# Fitting a nanobody to ribonuclease HII

How do you grip a surface that is mostly charged? Our site on bacterial ribonuclease HII is largely helical, with lysines and glutamates surrounding a small nonpolar patch. Water suits those charges well, so a binder has to compensate for any that it buries.

Here is the target: MKKIIDIHEKLLYENELKEQGYKLIAGVDEVGRGPLAGPVVCAAVVMPLDDKLLIDGVDDSKKVSEKKRKILAEEIKKRAVSYKICQVEADEIDELNILNATIKCMQEAVKGLEHCDSVIVDAVKTEFCVPSLSVIKGDAKSYNVGAASIIAKVYRDTLMENYALEYPEYGFEKHKGYGTKAHIDAIKKYGPCPIHRKTFIKNFV

And here is our starting nanobody: QLQLVESGGGLVQAGGSMRLSCAASRNVELNPSGWHRQAPGKQRELVAKIYDDITSYADSVKGRFTISRDNTKNTVYLQMNSLKVEDTAVYYCAALDSDDSELYWGQGTQVTVSS

Here is the predicted structure of the unmutated complex.
Amino acid sequence: MKKIIDIHEKLLYENELKEQGYKLIAGVDEVGRGPLAGPVVCAAVVMPLDDKLLIDGVDDSKKVSEKKRKILAEEIKKRAVSYKICQVEADEIDELNILNATIKCMQEAVKGLEHCDSVIVDAVKTEFCVPSLSVIKGDAKSYNVGAASIIAKVYRDTLMENYALEYPEYGFEKHKGYGTKAHIDAIKKYGPCPIHRKTFIKNFV
Amino acid sequence: QLQLVESGGGLVQAGGSMRLSCAASRNVELNPSGWHRQAPGKQRELVAKIYDDITSYADSVKGRFTISRDNTKNTVYLQMNSLKVEDTAVYYCAALDSDDSELYWGQGTQVTVSS
Repeated sequence: MKKIIDIHEKLLYENELKEQGYKLIAGVDEVGRGPLAGPVVCAAVVMPLDDKLLIDGVDDSKKVSEKKRKILAEEIKKRAVSYKICQVEADEIDELNILNATIKCMQEAVKGLEHCDSVIVDAVKTEFCVPSLSVIKGDAKSYNVGAASIIAKVYRDTLMENYALEYPEYGFEKHKGYGTKAHIDAIKKYGPCPIHRKTFIKNFV
Repeated sequence: QLQLVESGGGLVQAGGSMRLSCAASRNVELNPSGWHRQAPGKQRELVAKIYDDITSYADSVKGRFTISRDNTKNTVYLQMNSLKVEDTAVYYCAALDSDDSELYWGQGTQVTVSS
């Protein structure tokens, strides 16, 4: 039996911001900082916080099965007051470095929201165009960050599955671009492909 | 274990049309899926793909080939129109089974376009 208490425990930071007068609170998270290939993806999402509009099962994207995650991502996007997904490609990651690319991606996602007056962000400390609260393990602790985590993960997984058809030599369908042994072996055997982050892989080739 | 079975290949005259089919051996969503081809002495190339009804094509076949999917039959199709001798190749179906995150390949079907 899943407990309603789990959702209310995830609203603590949202409720703190509501008590300060904020009404349109965005959750922000990224996916894809560590992979050797593909973009980093960031999502910003403002979810309605009325009890009857809460989506059961919103949690850390890593704790949710792939099939359930896809269903939740569609439900999140349908119920969101506003959401934005942004990405930074491998070549720009090489130019900026991964930290700066992630910060840029998060800032652009928040800036692209139609309706937002405050932000809860997973772990990253940076300035946004509205007041922000950085929360360690925010995807597990905040309902809105958890929702952002889910839609970012589904979006990036979709991109990597499409790349698996285009570049089938590397196993993107399984490792999503992360540096598994199989991925590194494929890079050594076939060389890099256009979506590889050259600065990440230079010590392997 | 998922198997993909291509059919519909054969001999066709230039300017003709042909439809390839790729059927899955069990009920499964073939998403994403696509068609590769390999001409003699050439490397395999992706010619068409479909993911959640979004399609894309190689420049060499754009406007002539159409990929489609029928989830009720667990089948992916490649409609090839205005065929050219250069389209002669073995055509391979590829699809991802999202349940096990495995990319599956068909055995290939020969398409020969005569002048």

All structures and binding effects here are computed, not measured. Numbering runs sequentially along each chain, without an antibody scheme. Each trial mutates the best nanobody so far, which we call the baseline.

## 1. G34E, Y51I and S101R

Versus the baseline, the variant with G34E, Y51I and S101R is predicted to bind far more weakly. Originally, Y51 in CDR2 hydrogen-bonds to target T158 and E161, while G34 in CDR1 and S101 in CDR3 only graze the target. Isoleucine cannot supply those bonds, but with three mutations and no reliable pose, we cannot assign blame.

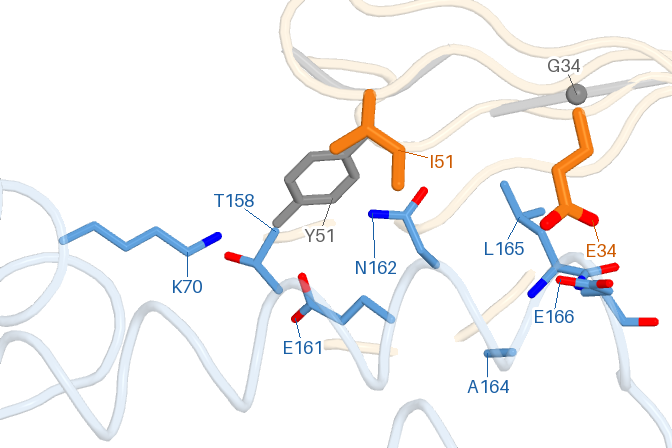
Y51I and G34E are overlaid on the baseline pose near target T158, E161 and L165, with old side chains gray, new ones orange and target residues blue. These views use one predicted model apiece and draw its polar contacts as dashes; only those that persist from model to model count as bonds in the text.

## 2. E102R

For E102R, predicted affinity comes back about level, so the baseline stays. In CDR3, E102 forms a salt bridge with target K174, and arginine puts a positive charge there instead. Binder Y51 also loses its hydrogen bond to target E161. You might expect a penalty, and the contacts do not explain its absence.

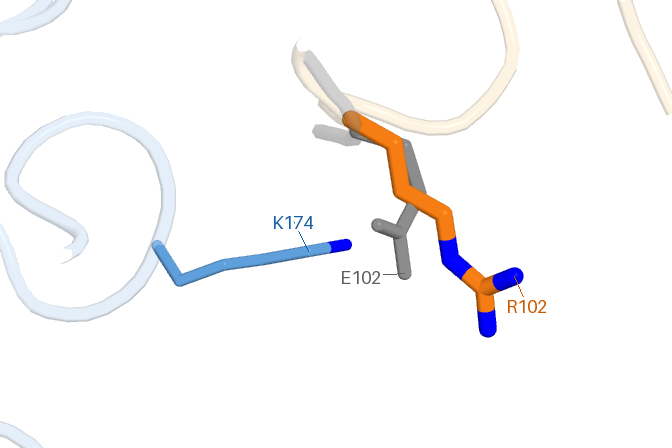
E102R is shown beside target K174.

## 3. S101N

According to the structural model, S101N leaves binding essentially unaffected. The CDR3 serine only brushes the target, whereas asparagine hydrogen-bonds to target E66. An exposed bond may simply replace one with water, for little net gain. We keep the serine.

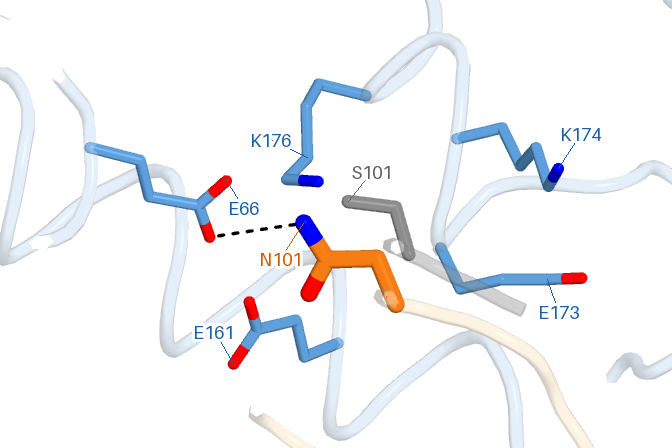
S101N appears among target E66, E173, K174 and K176.

## 4. L103D

Placed in the baseline, L103D shifts predicted binding sharply downward. This CDR3 leucine rests against target P168 and E173; with aspartate, no dependable pose emerges. The likely cost is twofold: we remove nonpolar packing and bring a negative charge toward a glutamate.

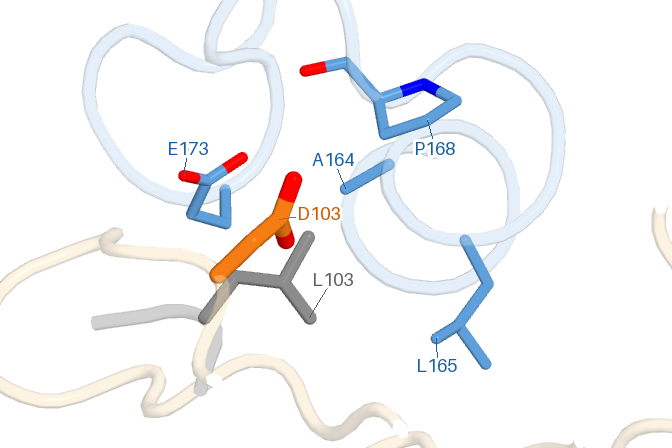
L103D is overlaid on the baseline pose near target P168 and E173.

## 5. K49L, D99Y and L103V

The prediction for K49L, D99Y and L103V is severely impaired binding. In the baseline, K49 in CDR2 pairs with target E166, and D99 in CDR3 with target K67. Neutral replacements cannot form those salt bridges, and valine shortens the side chain facing target P168. The variant's pose is uncertain, and any of these could matter.

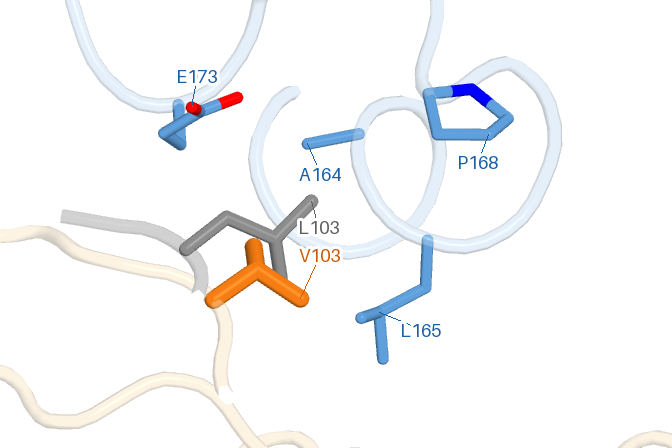
L103V is shown with target L165, P168 and E173.

## 6. E102Q

Against the baseline, E102Q is expected to bind about equally well, and is not kept. Glutamine gives up the salt bridge and hardly reaches target K174. Since negative, positive and neutral side chains all fare alike here, that bridge probably contributes little.

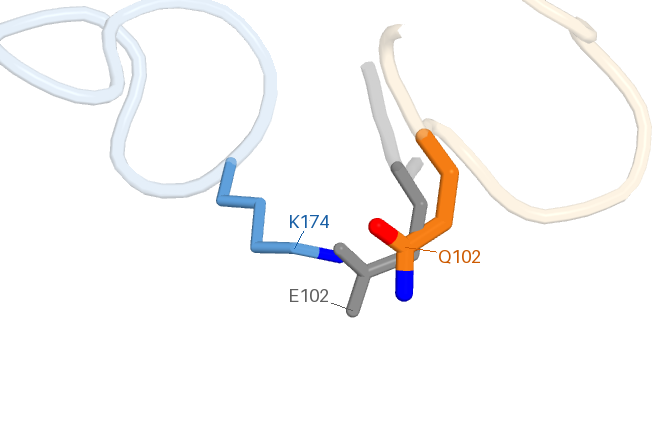
E102Q appears next to target K174.

## 7. L96V

With L96V, predicted affinity goes up, and this becomes our baseline. Like leucine, valine at this CDR3 position packs against target E161 and E173, so look at what changes elsewhere. Binder S98 gains a hydrogen bond to target K70, while binder P32 and S101 settle against target N162 and K174, respectively.

In exchange, binder Y51 loses its contacts with target E161 and N162, and binder D99 its salt bridge to target K67. The smaller side chain may let the loops seat differently.

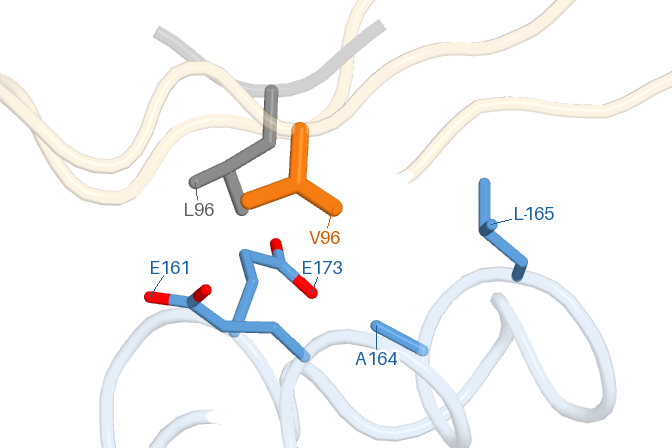
L96V is shown among target E161, A164, L165 and E173.

## 8. Y51L, V96T and S101T

Putting Y51L, V96T and S101T into the baseline greatly weakens modelled binding. We lose the ring lying against target T158, add a hydroxyl where valine meets target E161 and E173, and add a branch beside target K174. No trustworthy pose results, and the effects cannot be separated.

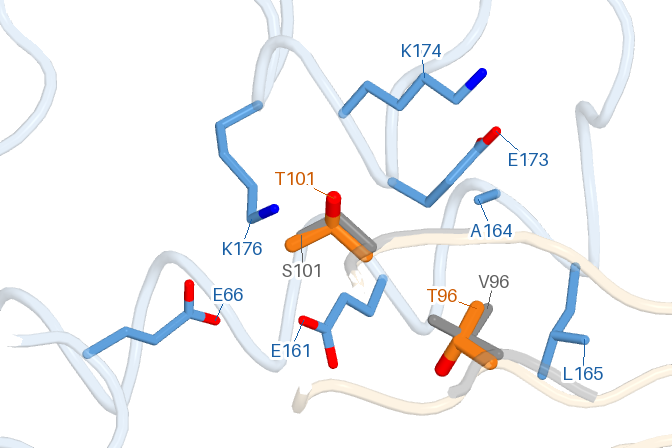
S101T and V96T appear with target E161, E173 and K174.

## 9. G34M

For G34M, the model reports a large loss of binding. The CDR1 glycine makes only glancing contact with target L165, and methionine might seem a natural partner for a leucine. Yet the variant cannot be placed reliably. Perhaps there is no room for a long side chain, or the backbone needs glycine's flexibility.

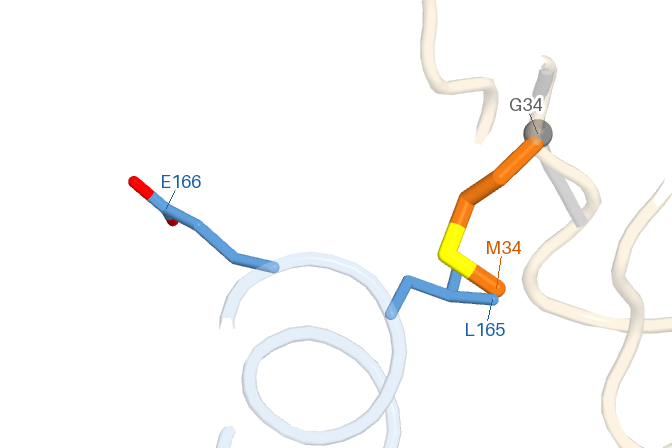
G34M is overlaid on the baseline pose near target L165 and E166.

## 10. S33G, S101T and L103V

Compared with the baseline, the S33G, S101T and L103V variant is predicted to be a much weaker binder. Beforehand, S33 in CDR1 skims target L165, binder S101 meets target K174, and binder L103 lies against target P168 and E173. Afterward, the pose is unresolved. Both S101T and L103V have appeared in other losing combinations, but neither is tested alone.

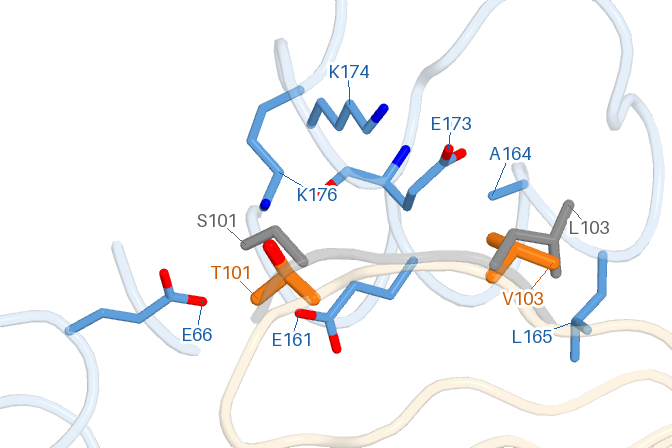
L103V and S101T are overlaid on the baseline pose near target L165, E173 and K174.

## 11. N31D, S33M and S101K

With N31D, S33M and S101K, computed affinity rises, and all three enter the baseline. In CDR1, N31 has no steady partner, but D31 forms a salt bridge with target K67. Binder M33, like the serine, scarcely touches target L165. Binder K101 keeps the packing against target K174 and adds a backbone hydrogen bond to it.

Binder L30 now also rests on target K67 and makes a backbone hydrogen bond to target K70, although binder R26 brings a like charge near K67. Engaging this lysine-rich stretch plausibly helps, but no single mutation can take the credit.

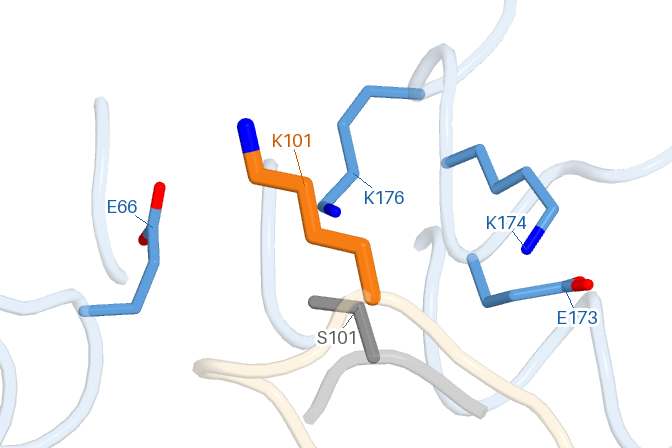
S101K is shown with target E66, E173, K174 and K176.

## 12. Y51P

In the structural model, Y51P decreases binding. Tyrosine packs against target T158, whereas proline merely brushes target N162. The lost packing is a likely cause, and proline may also distort CDR2. We keep the tyrosine.

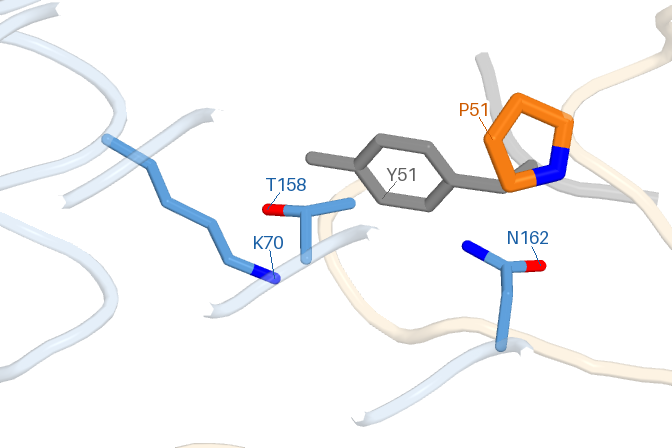
Y51P appears near target K70, T158 and N162.

## 13. S98H

Introduced into the baseline, S98H lowers predicted binding steeply. This CDR3 serine nestles against target K67 and hydrogen-bonds to target K70 and E161. Histidine packs against K70 and makes a backbone hydrogen bond to it, but loses the other partners.

The effects spread: binder L30 lets go of target K67 and K70, while binder K101 gains a salt bridge to target E66 but approaches the positive K70. The ring is probably too bulky for the serine's niche.

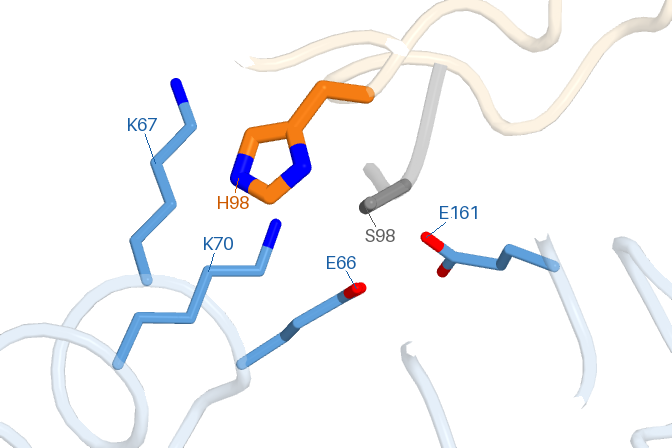
S98H is shown among target E66, K67, K70 and E161.

## 14. A95V, V96Y and D99R

The calculation for A95V, V96Y and D99R gives far poorer binding. In the baseline's CDR3, A95 grazes target L165, V96 fits against target E161, L165 and E173, and D99 hydrogen-bonds to the backbone of target E66 and K67. Tyrosine may crowd its neighbors and arginine may repel K67, but without a credible pose these remain guesses.

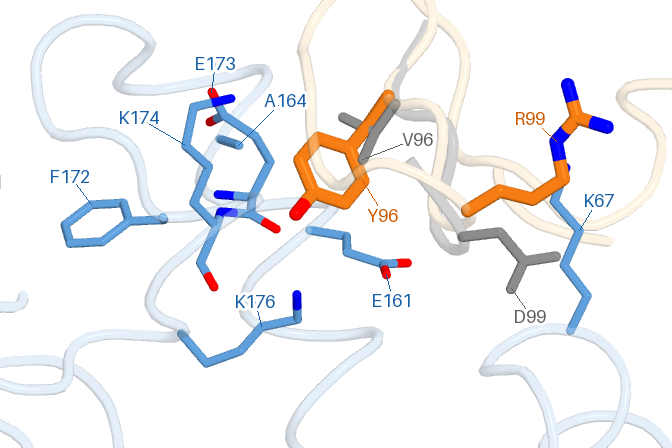
V96Y and D99R are overlaid on the baseline pose near target K67, E161 and E173.

## 15. K49S, A94F and V96N

Versus the baseline, the K49S, A94F and V96N variant is expected to bind far less well. Serine cannot keep the salt bridge to target E166, phenylalanine adds bulk where the CDR3 alanine just reaches target L165, and asparagine makes valine's packing position polar. Again the pose is uncertain, and no single cause is isolated.

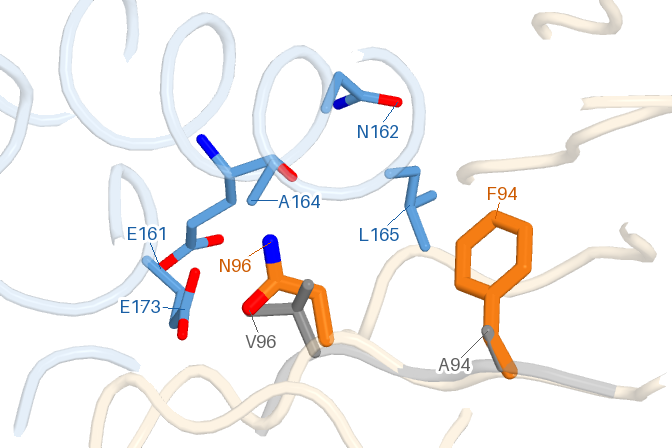
V96N and A94F are overlaid on the baseline pose near target E161, L165 and E173.

## What this target asks of a binder

The best design carries N31D, S33M, L96V and S101K. It is predicted to bind far better than the start, with a confidently modelled interface.

Here is its sequence: QLQLVESGGGLVQAGGSMRLSCAASRNVELDPMGWHRQAPGKQRELVAKIYDDITSYADSVKGRFTISRDNTKNTVYLQMNSLKVEDTAVYYCAAVDSDDKELYWGQGTQVTVSS

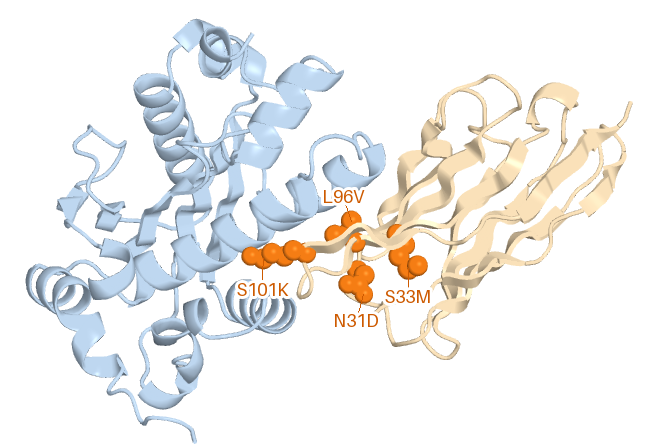
The whole complex shows the target in pale blue and the binder in pale orange, with the N31D, S33M, L96V and S101K side chains as orange spheres.

So what do the predictions favor? Around target L165, P168 and the neighboring glutamates, they favor well-sized nonpolar side chains: a compact valine at binder position 96 and a leucine at 103. They also favor tyrosine at binder position 51, against target T158, and a small hydrogen-bonding serine at 98, by target K70 and E161.

Binder D31 and D97 pair with target K67, and binder K49 with target E166, though none is tested alone. Binder L30, P32, H36, L46 and W105 add packing but are never mutated. Binder positions 101 and 102 tolerate some polar substitutions.

The predictions advise against charge at binder position 103, bulk at 34 or 98, and proline at 51. Preserve the close fit first, and do not assume that every added hydrogen bond or salt bridge will pay.